# Shaping an antibody Fv against an HNH endonuclease

The starting design is an antibody Fv of 232 residues that sits against helices and a neighbouring loop of its target, an HNH endonuclease.

Target sequence: MWKRKGRKDRRAARPVPMELCDLCARVFPEDEAVTGYVPDSSAVHATNEWFDGLRLITACSDDHFDVIKDGYAHRPFVDEELWAAKLTRALTTGPPALSMDQLGCRTGLQEPQIRAAVAWHNERMREAQQRSDP

Starting design: VH: EVQLVQSGAEVKKPGSSVKVSCKASGYTFTDYIISWVRQAPGQGLEWMGEIFTSSGSTYYAQKFQGRVTITADESTSTAYMELSSLRSEDTAVYYCARSDIYDETPLEYWGQGTLVTVSS VL: NFMLTQPHSVSESPGKTVTISCTRSSGSKFIIEFQWYQQRPGSAPTTVIYRDSERASGVPDRFSGSIDSSSNSASLTISGLKTEDEADYYCQSSEFFSPPLVFGGGTKLTVL

Computed backbone of the complex, before any changes:
């Protein structure tokens, strides 16, 4: 029985999973990441609705994470924004045309929430049109 | 009782303008949208535009952009539609109709209509 | 940016059932919702069906609305047909519950 012992330190770096810091854009090893979720009414998850309204933050240090977290803490959480994001996901991933009942099933929203979200979205679209006409 | 009462019939010459009024009663005027829809003789319904009476914000059908102006006067609960540069094909009955600010597309209540005749 | 297609006319006998179709032209992603209006000769339109299947106040339950999202269409069904149902019927839709509002060309219902 032989043992592998005392291998020389290699010059070639062994690949490790790398991450990008959301604050400074530094590329760094994944095992050094500070991660967590912050409230964000614009965020929906692609496949797991438990994370809807939450944005995953990845930072290279606790200090950078706290800066990002503080930034999001000053942003208002708007229920209609979240509901509109859920509707957009359903319309993007579903059939070309969806009824109110199908939207309810796909999003888990009640009709009053769906109508409020669409009204909010339409108002935001009108405001964006005004700004884009400079 | 929700009512939309429109101004009387008008006869106009080509190239002139017409302004049709729509007086609302029986509800809070600023909680709703007023749309304008026209119907040429023997033809179907055609949406012209709308106004959010709370803000004065308007949206016009592309066909009428530049010729139609929709306004509202909160103090009199009256909406107005003005159509300029009239042509004979603008001969139609003009309707106002109300929709909910949160349910913009169903036209719940309709005015009685105003015939505008454009003749040379 | 879409059109609504209705048959120009339909006819049926009193007591029978008629269905008026409305098909929306479009391949874009959107939220389907249809309204139906009745217009008798010389009168303003009145709302019959809103939000696909809801009857407006005072509309008899023999009027019903339905949609088929797979074919991008709506139907107005009138059972127990009466002579006072003779009118023009218009469907209406929009994209994302907002203007522009688009009307179908209308269907003349004759009750023979």
């Amino acid at each position: 029985m032989w043992k592998r012992k005392g291998r020389k330190d290699r010059r070639a770096a062994r690949p490790v999973p790398m991450e990008l810091c959301d604050l400074c854009a530094r590329v760094f090893p994944e095992d050094e990441a500070v991660t967590g979720y912050v409230p964000d009414s614009s965020a929906v998850h692609a496949t797991n609705e438990w994370f809807d309204g939450l944005r995953l933050i990845t930072a290279c240090s606790d200090d950078h994470f706290d800066v990002i977290k503080d930034g999001y803490a000053h942003r208002p959480f708007v229920d209609e924004e979240l509901w509109a994001a859920k509707l957009t996901r359903a319309l993007t991933t579903g059939p070309p045309a969806l009824s109110m009942d199908q939207l309810g099933c796909r999003t888990g929203l009640q009709e009053p929430q769906i109508r409020a979200a669409v009204a909010w979205h339409n108002e935001r679209m009108r405001e964006a049109q005004q700004r884009s006409d400079p | 009782e929700v009512q939309l009462v429109q101004s009387g019939a008008e006869v106009k010459k080509p190239g002139s303008s017409v302004k049709v009024s729509c007086k609302a009663s029986g509800y809070t005027f600023t909680d709703y949208i007023i749309s304008w829809v026209r119907q040429a003789p023997g033809q179907g319904l055609e949406w012209m535009g709308e106004i959010f009476t709370s803000s004065g914000s308007t949206y016009y059908a592309q066909k009428f952009q530049g010729r139609v102006t929709i306004t509202a006067d909160e103090s009199t609960s009256t909406a107005y539609m003005e159509l300029s540069s009239l042509r004979s094909e603008d001969t139609a009955v003009y309707y106002c109709a109300r929709s909910d600010i949160y349910d913009e597309t169903p036209l719940e209540y309709w005015g009685q209509g105003t015939l505008v005749t454009v003749s040379s | 940016n879409f059109m609504l297609t209705q048959p120009h006319s339909v006819s049926e006998s009193p007591g029978k059932t008629v269905t008026i179709s409305c098909t929306r032209s479009s391949g874009s992603k959107f939220i389907i919702e249809f309204q139906w209006y009745q217009q008798r000769p010389g009168s303003a339109p009145t709302t019959v069906i809103y939000r696909d299947s809801e009857r407006a106040s005072g509309v008899p339950d023999r009027f019903s609305g339905s949609i088929d999202s797979s074919s991008n269409s709506a139907s107005l069904t009138i059972s127990g047909l009466k002579t006072e149902d003779e009118a023009d019927y218009y469907c209406q839709s929009s994209e994302f519950f907002s203007p522009p509002l688009v009307f179908g060309g209308g269907t003349k219902l004759t009750v023979l």

Numbering runs sequentially along each chain and follows no antibody scheme. All structures and outcomes here are computed predictions, plausible but not verified by measurement.

In CDR-L1, light-chain Phe30 and Ile32 form backbone hydrogen bonds with the target loop, while Ile31 rests on target Leu91 and Leu103. Light-chain Glu33 and heavy-chain Asp103 form salt bridges with target Arg115. CDR-L3 meets target Met100, Val118 and Asn122, and heavy-chain Glu50, Phe52 and Glu104 gather around target Arg126.

Each round makes a change to the template, meaning the best design so far.

## Round 1: light-chain Glu33Tyr

Is the Glu33Tyr version a better binder than the template?

Result: No, it is predicted to be a far poorer binder, and the template stays. Glu33 in CDR-L1 forms a salt bridge with target Arg115, which neutral tyrosine cannot do. The variant has no reliable modelled position, so blaming the lost charge is an inference.

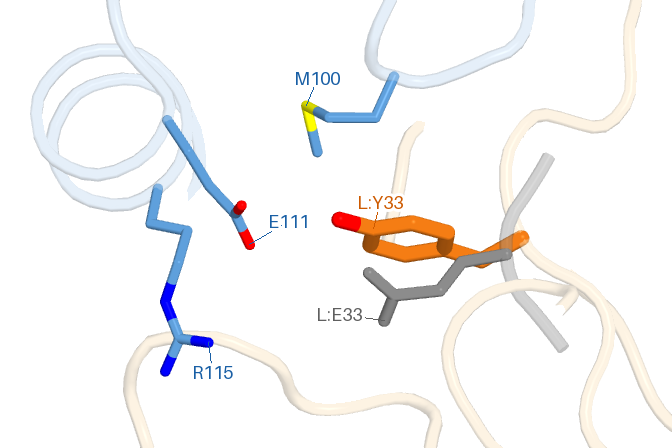
Light-chain Glu33Tyr, with the old side chain in gray, the new one in orange, and target Met100, Glu111 and Arg115 in blue. Here and below, any dashes link polar atoms that lie close in one sampled model; the text follows the consensus of the predictions, so the two can differ.

## Round 2: light-chain Ile32Asn

How does Ile32Asn stack up against the template?

Result: Behind it on predicted binding, so the change is dropped. Ile32 lies against target Ala97 and Leu98 and hydrogen-bonds to the Leu98 backbone. Where asparagine would sit is uncertain, but its polar amide probably suits this nonpolar patch poorly.

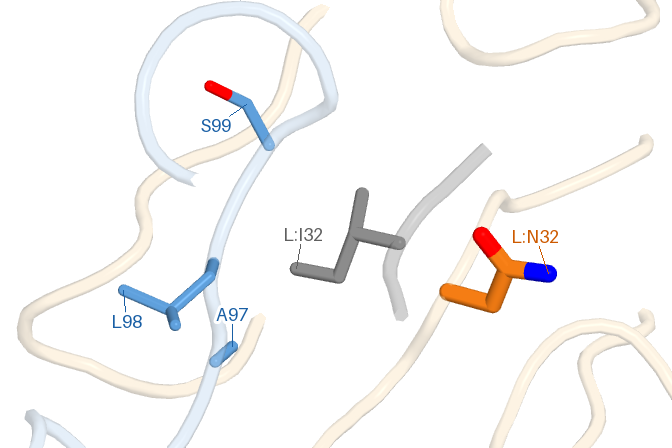
Light-chain Ile32Asn with target Ala97, Leu98 and Ser99.

## Round 3: light-chain Ile31Tyr

For binding, is Ile31Tyr an upgrade or a downgrade?

Result: A predicted downgrade, and Ile31 stays. Isoleucine nestles against target Leu91 and Leu103, whereas the tyrosine variant cannot be placed with confidence. A large ring with a polar tip may fit badly among these leucines.

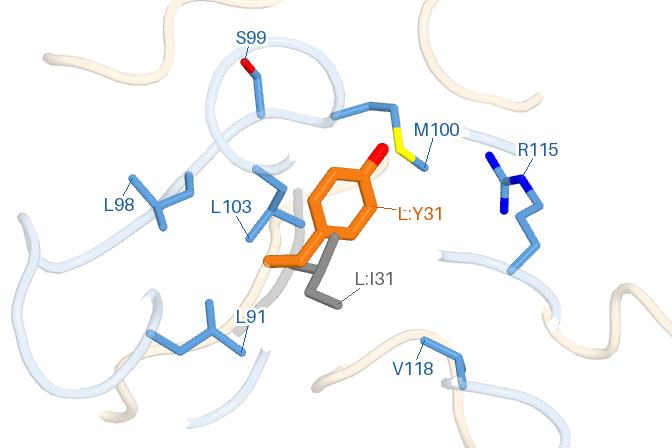
Light-chain Ile31Tyr amid target residues including Leu91, Leu98, Leu103 and Val118.

## Round 4: light-chain Phe30Gly

Does Phe30Gly make this a weaker binder?

Result: Not weaker; predicted to be stronger, in fact, and it becomes the template. Glycine keeps the backbone hydrogen bonds to target Pro96 and Leu98. The ring's contact with target Ala97 disappears, as does that of light-chain Ile31 with target Leu91. Lost contacts do not explain a gain, but glycine's flexibility may let the backbones pair with less strain.

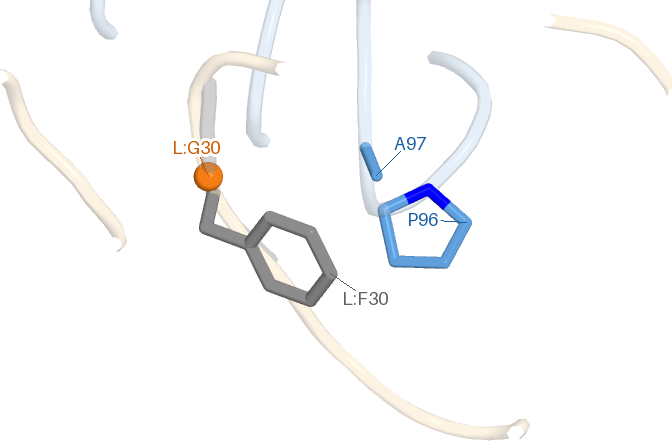
Light-chain Phe30Gly beside target Pro96 and Ala97.

## Round 5: heavy-chain Phe52Trp

What is the expected binding outcome of Phe52Trp?

Result: Probably about unchanged, so the template keeps Phe52. Either aromatic ring at this CDR-H2 position leans on target Arg126, and the larger one finds no new partner.

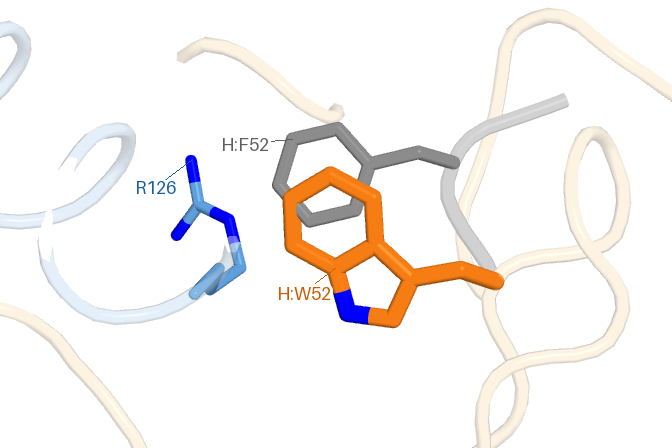
Heavy-chain Phe52Trp beside target Arg126.

## Round 6: light-chain Gly30Glu

Does the Gly30Glu version bind better than the template?

Result: No, it is modelled as a poorer binder, and Gly30 stays. The backbone bonds to target Pro96 and Leu98 persist. Light-chain Lys29 and Ile31 regain contact with target Leu91, and Lys29 bonds to the target Gly94 backbone, but light-chain Ile32 loses its packing against target Leu98. As with phenylalanine, a side chain here may restrict how the loop settles.

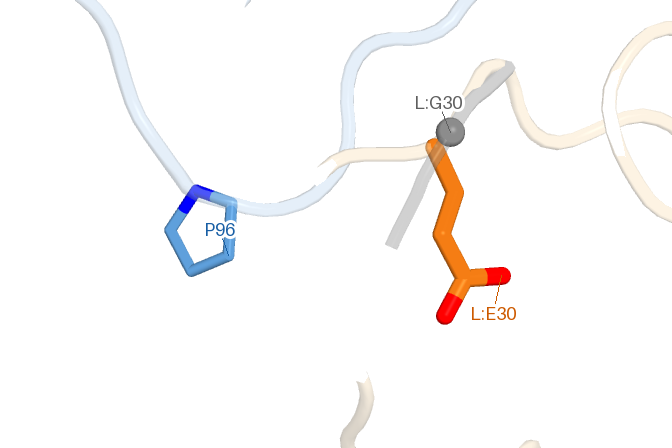
Light-chain Gly30Glu near target Pro96.

## Round 7: light-chain Ile31Val

How does Ile31Val compare with the template on binding?

Result: It is predicted to fall behind and is set aside. In the template, Ile31 touches target Leu103. The smaller valine touches both Leu91 and Leu103, and light-chain Ser98 gains a hydrogen bond to target Asn122. These added contacts leave the decline unexplained.

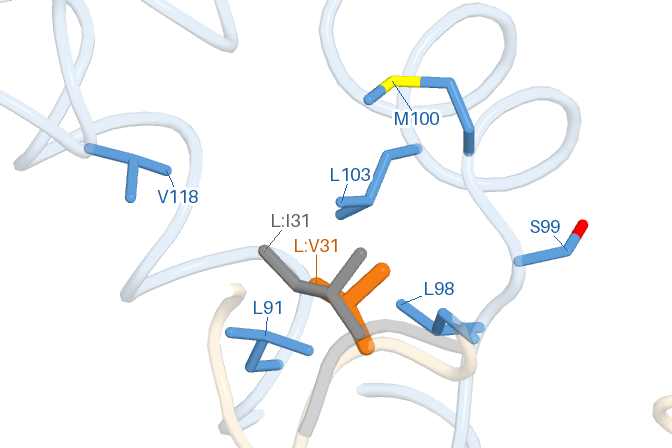
Light-chain Ile31Val with target residues including Leu91, Leu98 and Leu103.

## Round 8: light-chain Lys29Ile

Is Lys29Ile an upgrade or a downgrade for binding?

Result: A computed downgrade, so Lys29 remains. By now this CDR-L1 lysine rests only on target Pro96, and isoleucine does likewise. The contacts offer no reason, though a branched, nonpolar side chain may be less comfortable at this edge of the interface.

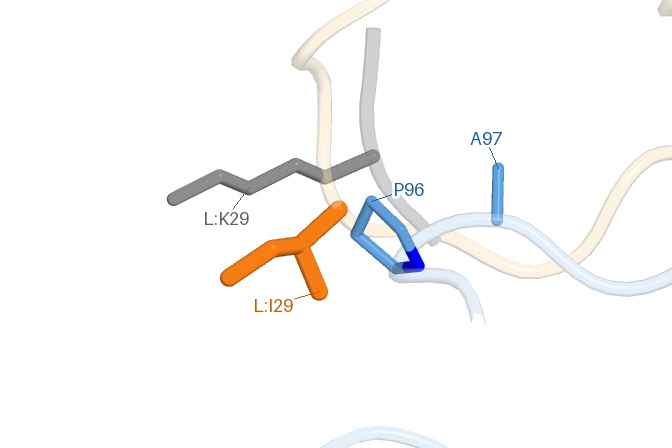
Light-chain Lys29Ile next to target Pro96 and Ala97.

## Round 9: light-chain Ile31Leu

Does Ile31Leu weaken binding to the target?

Result: Yes, a weaker binder is predicted, and the template stands. Leucine keeps the contact with target Leu103 and adds Leu91. Meanwhile, target Asn122 trades its hydrogen bond with the light-chain Phe96 backbone for one with heavy-chain Glu104. Leucine and isoleucine are the same size, which suggests that branching matters here.

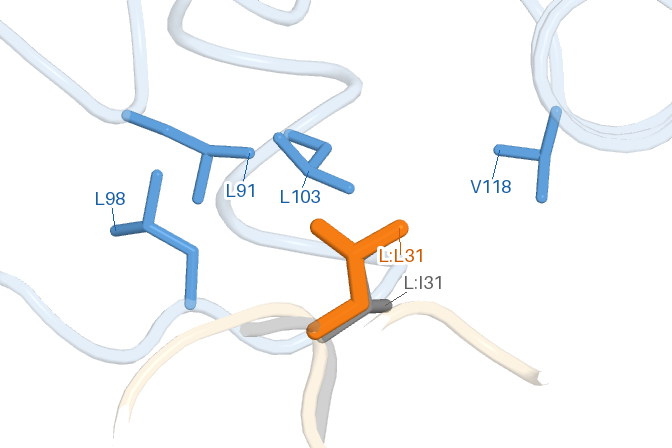
Light-chain Ile31Leu among target Leu91, Leu98, Leu103 and Val118.

## Round 10: light-chain Ile31Pro

What is Ile31Pro expected to do to binding?

Result: Probably diminish it, so Ile31 is retained. Proline touches target Leu91 as well as Leu103, and the heavy chain gains contacts with target Arg126 and Gln129. However, light-chain Arg51 stops packing against target Arg115, and light-chain Phe96 loses its bond to target Asn122. Proline's rigid ring may distort CDR-L1.

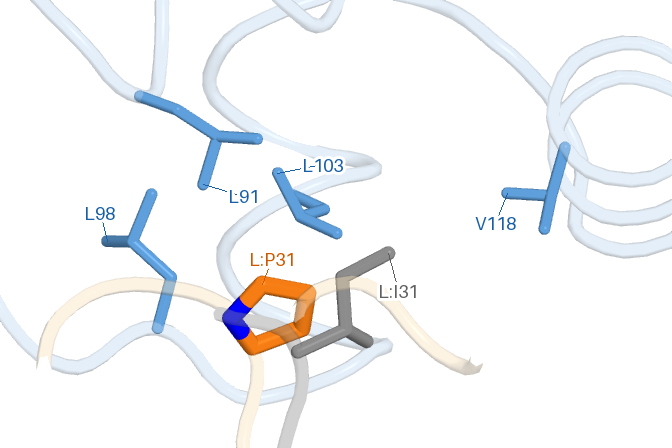
Light-chain Ile31Pro with target Leu91, Leu98, Leu103 and Val118.

## Round 11: light-chain Ile32Leu

Is the Ile32Leu version a better binder than the template?

Result: Yes, it is predicted to be the better binder and becomes the template. Leucine preserves the packing against target Ala97 and Leu98 and the backbone bond to Leu98, and it also reaches Ser99. Branching farther from the backbone may help a nonpolar side chain lie along this loop.

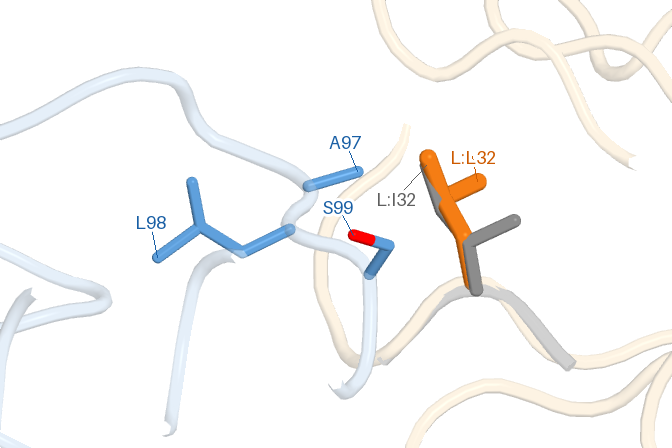
Light-chain Ile32Leu alongside target Ala97, Leu98 and Ser99.

## Round 12: light-chain Leu32Asp

Where does Leu32Asp stand against the template?

Result: Far behind it in predicted binding, so Leu32 stays. Leucine covers target Ala97, Leu98 and Ser99, while no dependable arrangement emerges for aspartate. Burying a charge there is probably costly, in keeping with the setback for polar asparagine.

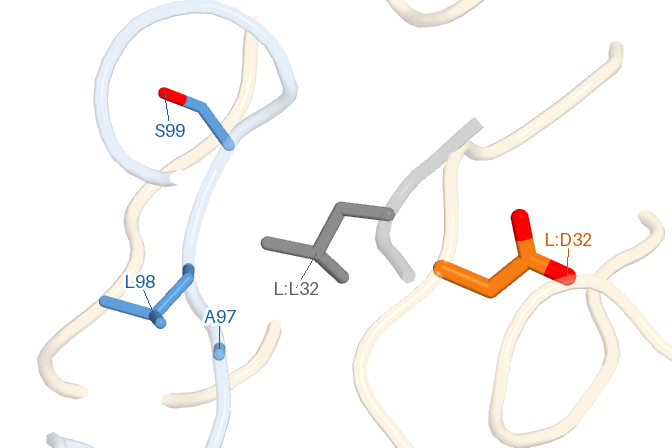
Light-chain Leu32Asp with target Ala97, Leu98 and Ser99.

## Round 13: light-chain Glu33Trp

For binding to the target, is Glu33Trp an upgrade or a downgrade?

Result: A large predicted downgrade, and Glu33 stays. Tryptophan exchanges the salt bridge to target Arg115 for contact with Met100, and the Fv shifts. The heavy chain gains contacts with target Asn122, Arg126 and Gln129, while light-chain Phe96 loses its bond to Asn122 and Phe97 parts from Arg115. As with tyrosine, aromatic bulk seems unable to replace the negative charge.

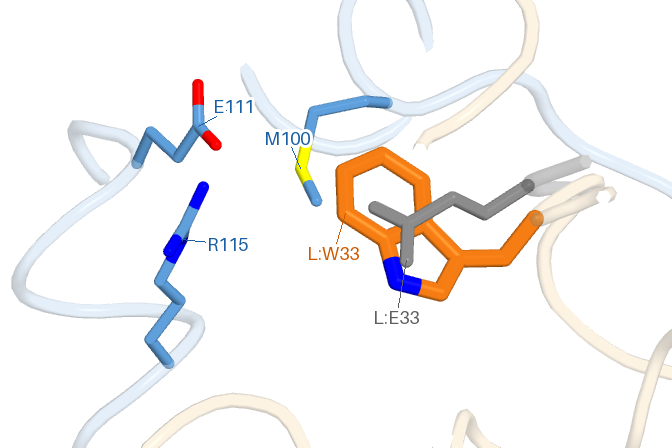
Light-chain Glu33Trp near target Met100, Glu111 and Arg115.

## Round 14: light-chain Arg51Asn

Does Arg51Asn make the Fv a weaker binder?

Result: Yes, it is computed to be weaker, so Arg51 is kept. This CDR-L2 arginine lies against target Arg115 despite their like charges. The shorter asparagine only grazes Arg115, and light-chain Leu32 loses its packing against target Leu98. The lost packing apparently outweighs any relief from repulsion.

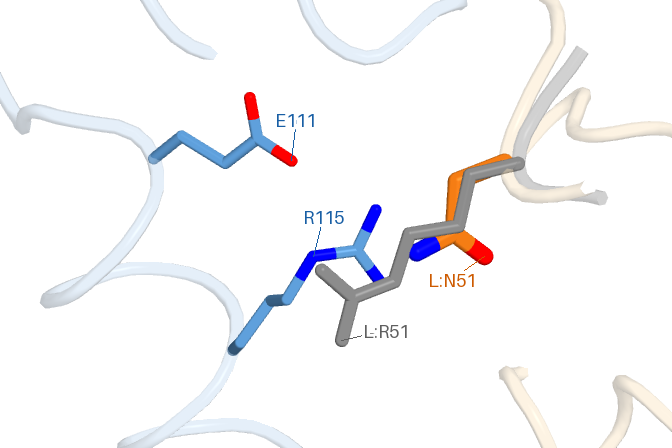
Light-chain Arg51Asn beside target Glu111 and Arg115.

## Round 15: light-chain Phe97Leu

What binding outcome is expected from Phe97Leu?

Result: Probably improved binding, and the change joins the template. Phe97 in CDR-L3 touches target Met100, Arg115 and Val118. Leucine retains only Val118, but neighbouring light-chain Ser98 gains a hydrogen bond to target Asn122. The smaller side chain may let the loop seat better, although the same bond appears in round 7 without an overall gain.

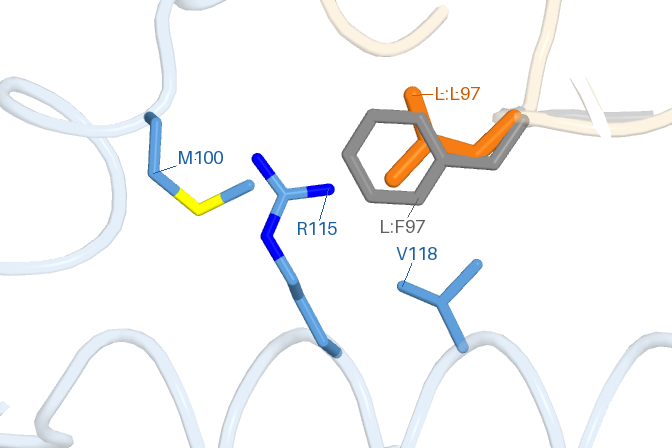
Light-chain Phe97Leu with target Met100, Arg115 and Val118.

## Round 16: light-chain Ile31Phe

Does the Ile31Phe version bind better than the template?

Result: No, it is a poorer binder by prediction, and the template is unchanged. Phenylalanine keeps target Leu103 and reaches Ile114, and light-chain Ser28 gains a backbone bond to target Ala97. Yet light-chain Gly30 loses its bond to target Pro96, and heavy-chain Tyr59 leaves target Arg126. The ring may push CDR-L1 out of alignment.

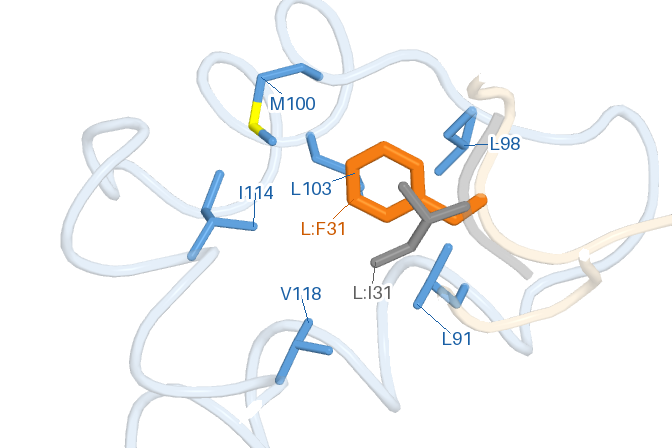
Light-chain Ile31Phe amid target residues including Leu91, Leu103 and Ile114.

## The final design

The best design carries light-chain Phe30Gly, Ile32Leu and Phe97Leu. It is predicted to bind far better than the start, with moderate confidence in the modelled interface.

Final sequence: VH: EVQLVQSGAEVKKPGSSVKVSCKASGYTFTDYIISWVRQAPGQGLEWMGEIFTSSGSTYYAQKFQGRVTITADESTSTAYMELSSLRSEDTAVYYCARSDIYDETPLEYWGQGTLVTVSS VL: NFMLTQPHSVSESPGKTVTISCTRSSGSKGILEFQWYQQRPGSAPTTVIYRDSERASGVPDRFSGSIDSSSNSASLTISGLKTEDEADYYCQSSEFLSPPLVFGGGTKLTVL

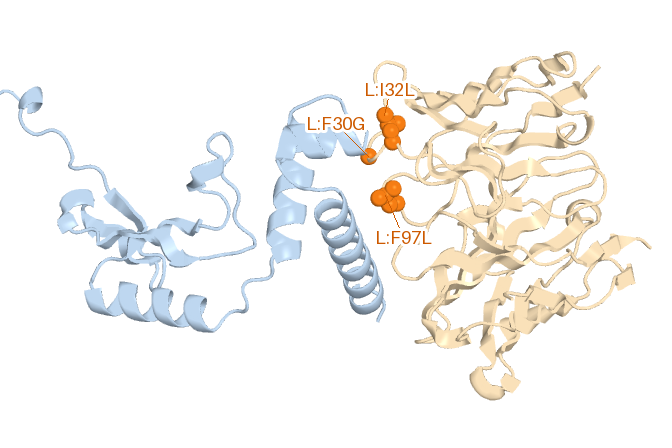
The whole final complex, with the target in pale blue, the binder in pale orange and side chains that differ from the start as orange spheres.

## What this target wants from a binder

The predictions favor a CDR-L1 that pairs its backbone with target Pro96 and Leu98. Among the residues tried, light-chain position 30 does best with glycine, position 31 with isoleucine against target Leu103, and position 32 with leucine over target Ala97 and Leu98. Lysine is preferred to isoleucine at position 29.

At target Arg115, they favor the negative charge of light-chain Glu33 and the long side chain of light-chain Arg51. Against target Val118, leucine suits light-chain position 97 better than phenylalanine, with its neighbours hydrogen-bonding to target Asn122. Heavy-chain Tyr59 and Glu104 engage target Arg126, alongside either phenylalanine or tryptophan at heavy-chain position 52.

In the light chain, the predictions weigh most heavily against an aromatic ring at position 33 or aspartate at 32. They also disfavor asparagine at 32 or 51 and every replacement tried at 31. Several losing variants gain contacts, so matching shape and charge appears to matter more than touching more of the target.